Client: A tryptophan, the only one in the bacterial flagellar protein FliS, sits in the helical site facing this nanobody. Which substitutions suit that surface?

The target: MQNTATYRTNKLNTYLANEILNSSPEKLLIKVFDYAIVSSQKHDIVKTNEAIQQLINALRFDNEEMSAISTGLLRLYQFCQDQMRKRNYDVVKEILVQLRETWINVFRQVNSNGL

The starting nanobody: QVQLVESGGGSVQAGGSLRLSCAASGNTFRIQSMGWFRQAPGKEREGVAALIRISGNTYYADSVKGRFTVSLDNAKNTVYLQMNSLKPEDTALYYCAALEVPIASLRLPLELLDYWGQGTQVTVSA

The predicted pose of the binder on its target:
């Protein structure tokens, strides 16, 4: 049994964990894009490339269709990380914004059509 | 793989119109975006117009906005570039390109474009 001080700390941690676990995968993906975009605008190479690494780590290669797009995205994300290291921030921001907009469009279409 | 074949180039006087076509064949299911690039003599190849297949979103270079329209016929796997109000500065070799990711940035390095056509010449006389 946790003491009173540990109970309050664990309750706060449980609340934060539930908030994160209850976030939809779509909302979490968009949050990662937003963080990367803001970081790239600030010219923060480390934060941008760590966020892009999270996008890379989330890629799925489960079947041929996913492997095709995931392979292209991997190359694109690695290009973005390289461009950040070369201080070419604007092209990275443009790519991240376009991907974010594309994913929002996909989520909207899937939810609207039901197919 | 994917093959791209351009057509529709030619010579016109300033103010005229042309319509370029780019037919895709092969593993066209891999194509997520298509676009048009151009290279004038002595200049670097530059993006002109592009679209993202799934969203239909289009992007244009500032120099062609309002004059050029990019469109896609999914049934024919063909992208078009309708070029109106042509200027001598539009004279260039026009290339079709395609990408396996849904990105239509006109500032992408050329080495990231997955497929290229052979090019079609557009000449606009004063």
């Amino acid at each position: 049994m946790q003491n009173t001080a540990t109970y309050r700390t664990n309750k706060l941690n449980t609340y934060l964990a539930n908030e994160i676990l209850n976030s939809s995968p779509e909302k979490l993906l968009i949050k990662v894009f937003d963080y990367a975009i803001v970081s790239s605008q600030k010219h923060d190479i480390v934060k941008t490339n760590e966020a892009i690494q999270q996008l890379i780590n989330a890629l799925r290669f489960d079947n041929e269709e996913m492997s095709a797009i995931s392979t292209g995205l991997l190359r694109l994300y690695q290009f973005c990380q390289d461009q950040m290291r070369k201080r070419n921030y604007d092209v990275v921001k443009e790519i991240l914004v376009q991907l974010r907009e594309t994913w929002i469009n996909v989520f909207r279409q899937v939810n609207s059509n039901g197919l | 793989q994917v093959q791209l074949v351009e057509s529709g180039g030619g010579s016109v006087q300033a103010g005229g119109s042309l319509r370029l076509s780019c037919a895709a064949s092969g593993n066209t299911f891999r194509i997520q975006s298509m676009g048009w690039f151009r290279q004038a003599p002595g200049k670097e190849r530059e993006g002109v117009a592009a679209l993202i297949r799934i969203s239909g979103n289009t992007y244009y270079a500032d120099s062609v906005k309002g004059r050029f329209t990019v469109s896609l016929d999914n049934a024919k796997n063909t992208v078009y570039l309708q070029m109106n109000s042509l200027k001598p500065e539009d004279t260039a070799l026009y290339y079709c390109a395609a990408l396996e990711v849904p990105i239509a940035s006109l500032r992408l390095p050329l080495e990231l474009l997955d497929y290229w056509g052979q090019g079609t010449q557009v000449t606009v006389s004063a």

Consultant: Every structure and outcome here is a prediction, with no measurement behind it. Numbering is sequential along each chain, not an antibody scheme. Each trial modifies the baseline, the best nanobody so far.

Client: Take E100V+P102M+L106K, in CDR3. E100 grazes target A68 and I69, P102 packs against target L99 and T102 with a backbone hydrogen bond to the latter, and L106 has no steady partner.

Consultant: Computed binding goes down, and no reliable pose emerges. Losing proline's rigidity may matter, but the three effects are inseparable.

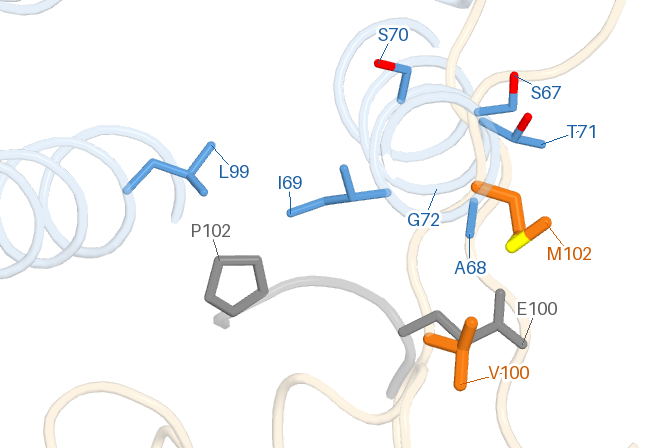
P102M and E100V overlaid on the baseline pose near target A68, I69 and L99, with old side chains gray, new ones orange and target residues blue. Only one of the repeated predictions is pictured each time, with dashes for its possible hydrogen bonds; some don't hold up in repeat predictions, and the text doesn't count them.

Client: What about N57T in CDR2, where asparagine brushes target N105?

Consultant: It is a better predicted binder and becomes the baseline. T57 hydrogen-bonds to N105, so its hydroxyl may be well placed for that amide.

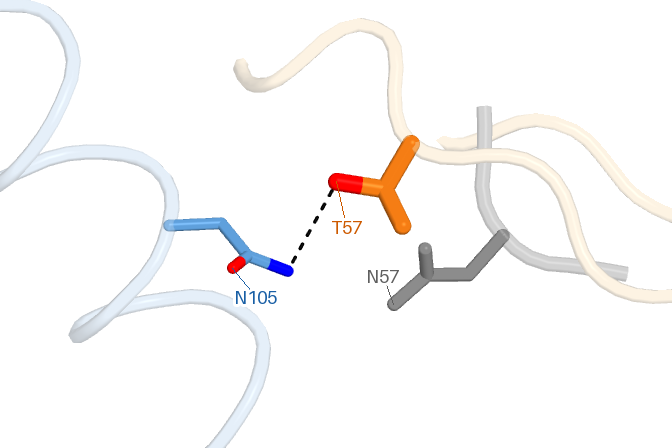
N57T beside target N105.

Client: And Q32T? This CDR1 glutamine rests against target I69.

Consultant: It underperforms badly in silico, with no dependable pose. Threonine may be too short to reach I69.

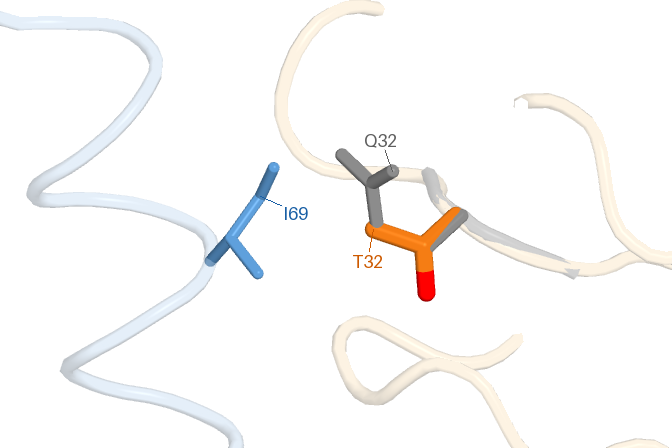
Q32T overlaid on the baseline pose by target I69.

Client: Consider V101I+L108F+P109A. V101 touches target G72, L73 and L76, L108 meets I95, and P109 meets V91.

Consultant: Computed binding drops sharply, leaving no trustworthy pose. Extra bulk could crowd the helices, or removing proline could loosen the loop.

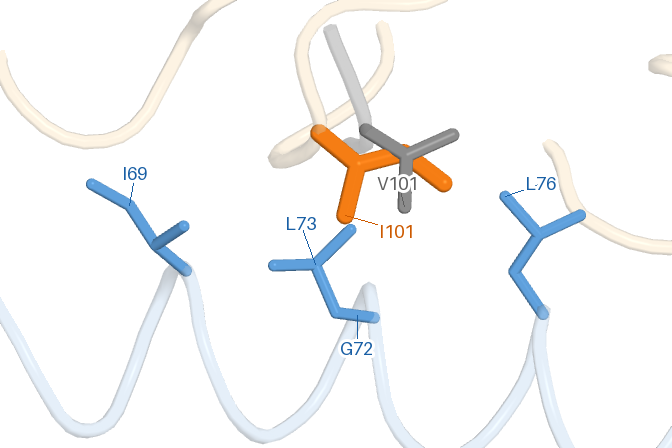
V101I near target G72, L73 and L76.

Client: How about I52V+T57N+E111Q? I52 lies against target T102, T57 bonds to target N105, and E111 has no stable contact.

Consultant: Computed binding is about unchanged, so the baseline stays. V52 only grazes T102, Q111 finds no partner, and binder E100 loses a salt bridge to target R75. N57 also bonds to N105 here, so that bond alone cannot explain threonine's earlier advantage.

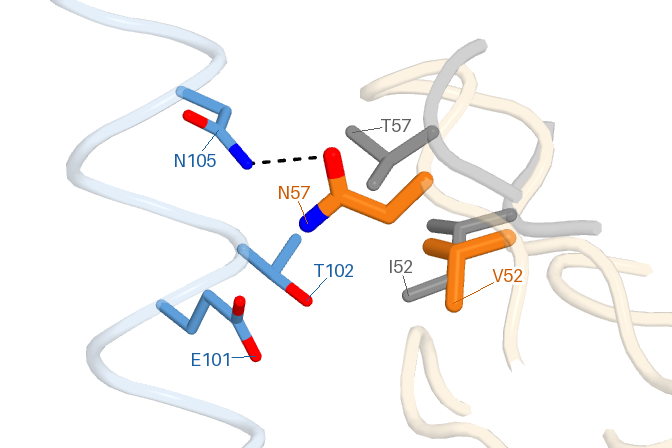
T57N and I52V near target T102 and N105.

Client: F29Y changes a CDR1 ring that leans on target A68.

Consultant: It performs about equally in silico and is not kept. Tyrosine still meets A68, and binder P102 gains contact with target I69. The added hydroxyl seems to offer little.

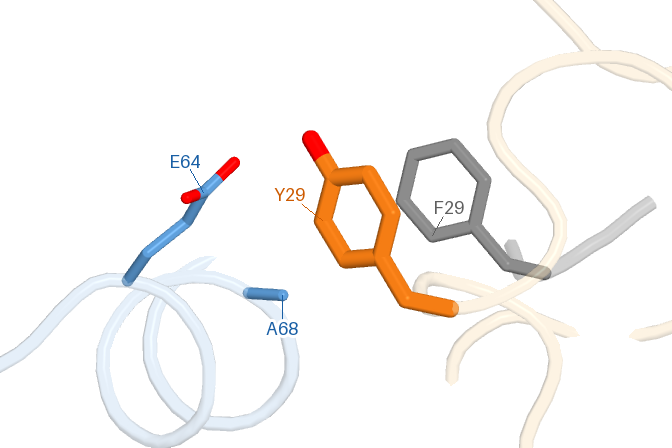
F29Y beside target E64 and A68.

Client: What of V101T+P102K+I103L? V101 covers target G72, L73 and L76; P102 now meets L99, T102 and W103; I103 touches L76, I95, Q98 and L99.

Consultant: This is a much poorer predicted binder, without a credible pose. A hydroxyl and a charge probably suit this oily patch poorly, though no substitution is isolated.

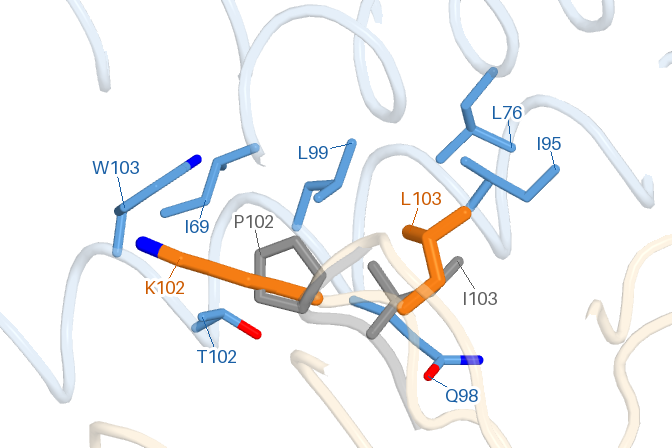
I103L and P102K overlaid on the baseline pose near target L76, L99 and W103.

Client: Take P102I+E111G. The proline sits against target L99, T102 and W103, while E111 makes no lasting contact.

Consultant: Computed binding falls steeply, and the pose is uncertain. Isoleucine is hydrophobic too, so proline's shape may count, although glycine could also slacken the loop.

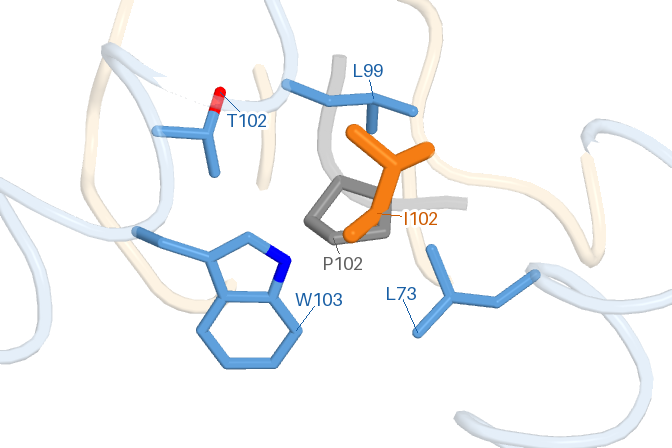
P102I near target L99, T102 and W103.

Client: And S55R+I103Y? S55 makes a backbone hydrogen bond with target Q109, and I103 nestles among L76, I95, Q98 and L99.

Consultant: The variant underperforms heavily in silico, with no convincing pose. Both side chains grow, and either might overfill its space.

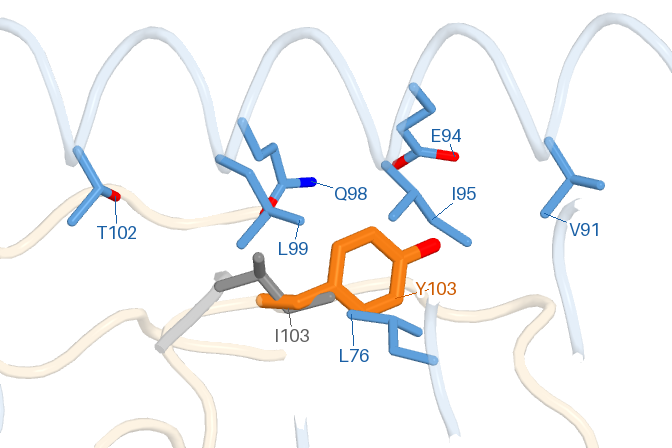
I103Y among target L76, I95, Q98 and L99.

Client: What does P102T do alone, given proline's packing on target L99, T102 and W103 and its backbone bond?

Consultant: Computed binding goes far down, and no reliable pose remains. This isolates the proline, whose ring plausibly holds the backbone in position for that bond.

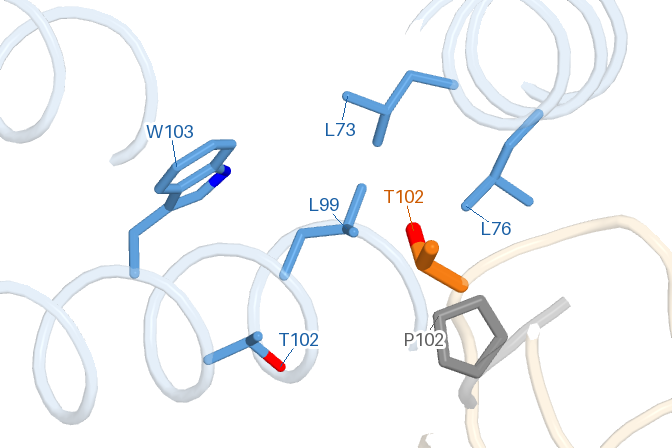
P102T near target L99, T102 and W103.

Client: Consider V101A+I103T+A104N. V101 contacts target G72, L73 and L76, I103 contacts L76, I95, Q98 and L99, and A104's backbone bonds to Q98.

Consultant: The trio outperforms the baseline in silico and replaces it. A101 keeps only G72, T103 keeps only L99, and N104 packs against Q98. Binder P102 gains target L73 and stops packing on T102, which binder I54 now touches. Smaller side chains may let the loop reseat, but credit cannot be divided.

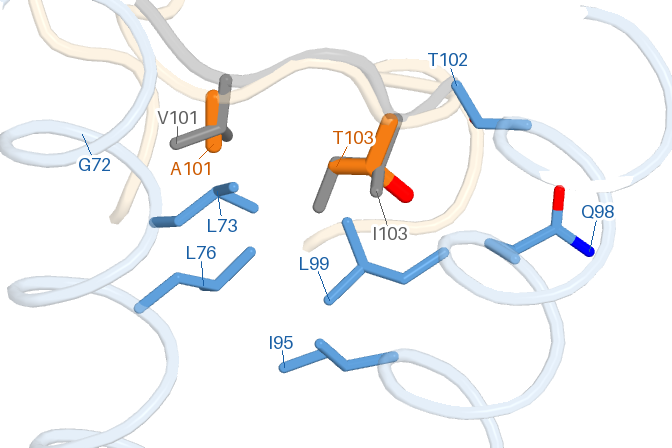
I103T and V101A near target G72, L76 and L99.

Client: How about E100W+N104D+L112T? E100 forms a salt bridge with target R75, N104 touches Q98, and L112 lies against F79.

Consultant: It is a far poorer predicted binder and lacks a dependable pose. Giving up both a charge pair and a hydrophobic contact is a plausible cause.

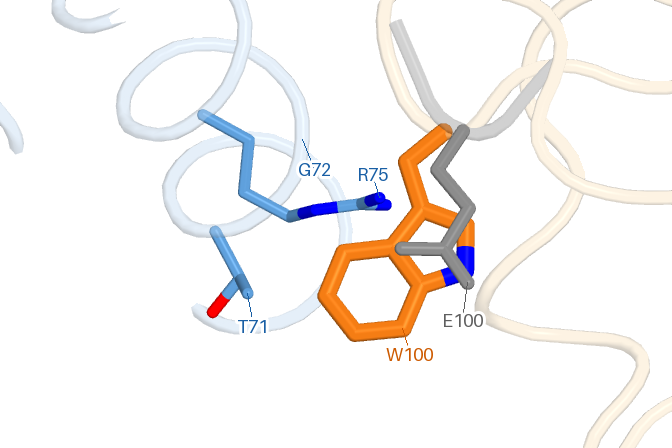
E100W near target G72 and R75.

Client: N104P replaces the asparagine resting on target Q98.

Consultant: Computed binding goes down. P104 still touches Q98, and binder T103 even gains a hydrogen bond to it, so the contacts don't explain the decline.

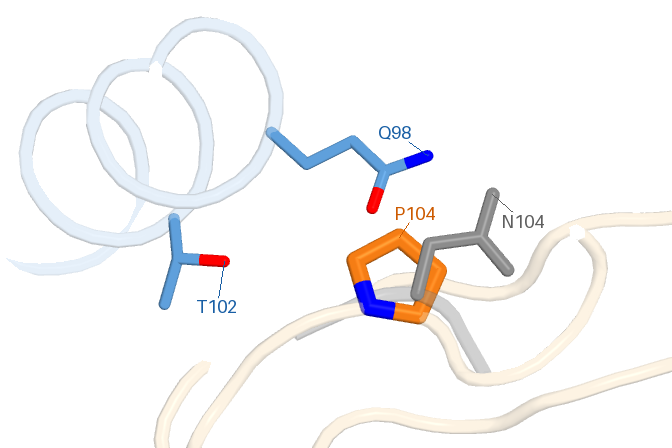
N104P beside target Q98 and T102.

Client: And I52V+S105L? I52 now only skims target T102, and S105 has no steady partner.

Consultant: Computed binding goes up, making this the baseline. V52 still skims T102 and L105 makes no stable contact, so the interface offers no explanation.

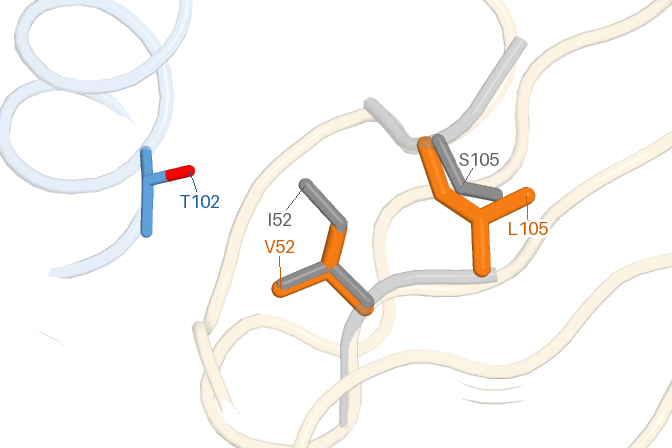
I52V and S105L, with target T102.

Client: What about R53K+T103I? R53 has no regular contact, and T103 touches target L99.

Consultant: The pair is a better predicted binder and is carried forward. K53 remains unengaged, while the restored I103 reaches target L76, I95, Q98 and L99. Refilling that hydrophobic hollow probably helps, though lysine may contribute.

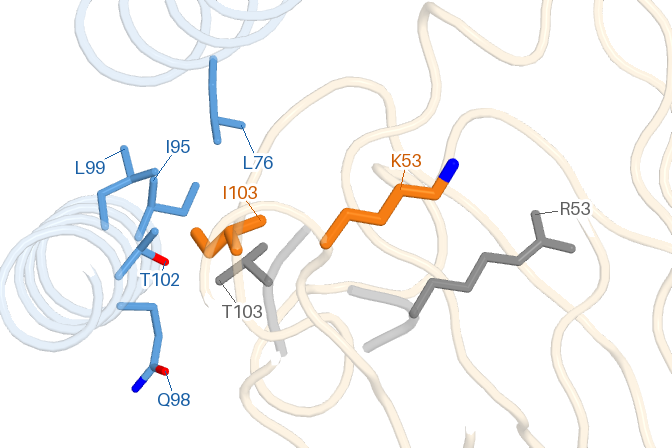
T103I and R53K, with target L76, I95, Q98 and L99.

Client: Take P102L+P109L. P102 packs against target L73 and keeps its backbone bond to T102, while P109 meets V91.

Consultant: It underperforms by a wide margin in silico, with no trustworthy pose. Leucine preserves the oily character but presumably cannot brace the loop as proline does.

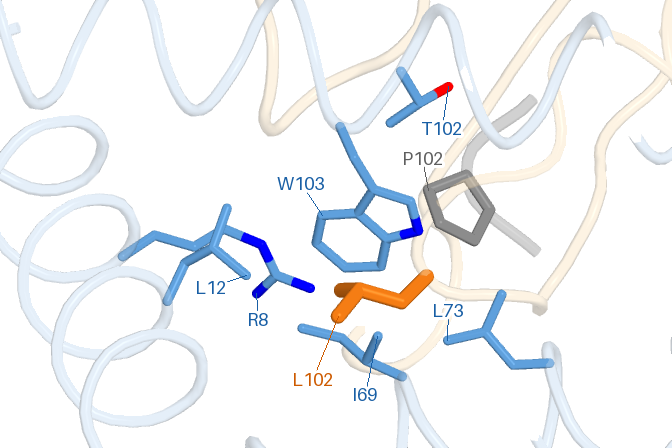
P102L overlaid on the baseline pose near target L73, T102 and W103.

Client: Which design comes out best?

Consultant: The one carrying I52V+R53K+N57T+V101A+A104N+S105L. It is a far better predicted binder than the start, with a confidently modelled interface.

Its sequence: QVQLVESGGGSVQAGGSLRLSCAASGNTFRIQSMGWFRQAPGKEREGVAALVKISGTTYYADSVKGRFTVSLDNAKNTVYLQMNSLKPEDTALYYCAALEAPINLLRLPLELLDYWGQGTQVTVSA

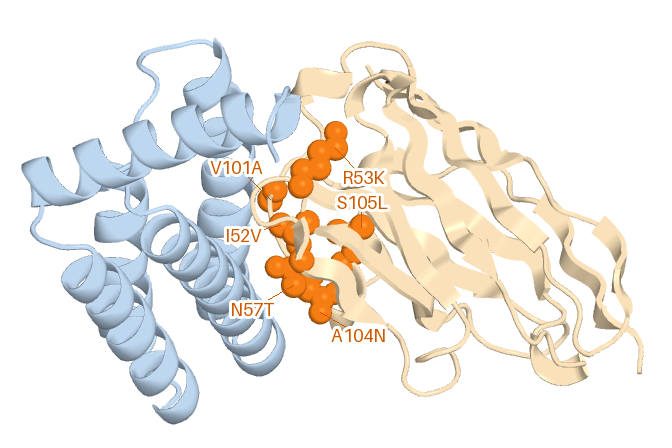
The final complex, with the target pale blue, the binder pale orange and side chains differing from the start as orange spheres.

Client: So what does this target want?

Consultant: The predictions favor a rigid, compact CDR3 against the hydrophobic helices. That means proline at binder 102, packing on target L73 and bonding to T102, and apparently isoleucine at 103, among target L76, I95 and L99. Alanine suffices at binder 101, opposite target G72. Binder P109 and L112 cover target V91 and F79, and I54 meets W103 and V106.

Around that core, the favored design pairs binder E100 and D114 with target R75, and binder R107 with target E94, although binder R30 sits near the like-charged R75. Binder Q32 and F29 lie against target I69 and A68. Polar T57 and Y59 hydrogen-bond to target N105, and the S55 backbone to Q109.

The predictions argue most clearly against replacing binder P102 or swapping Q32 for threonine. Extra bulk at binder 101 or 103, and removal of E100 or P109, also look risky, though that evidence comes only from combined substitutions.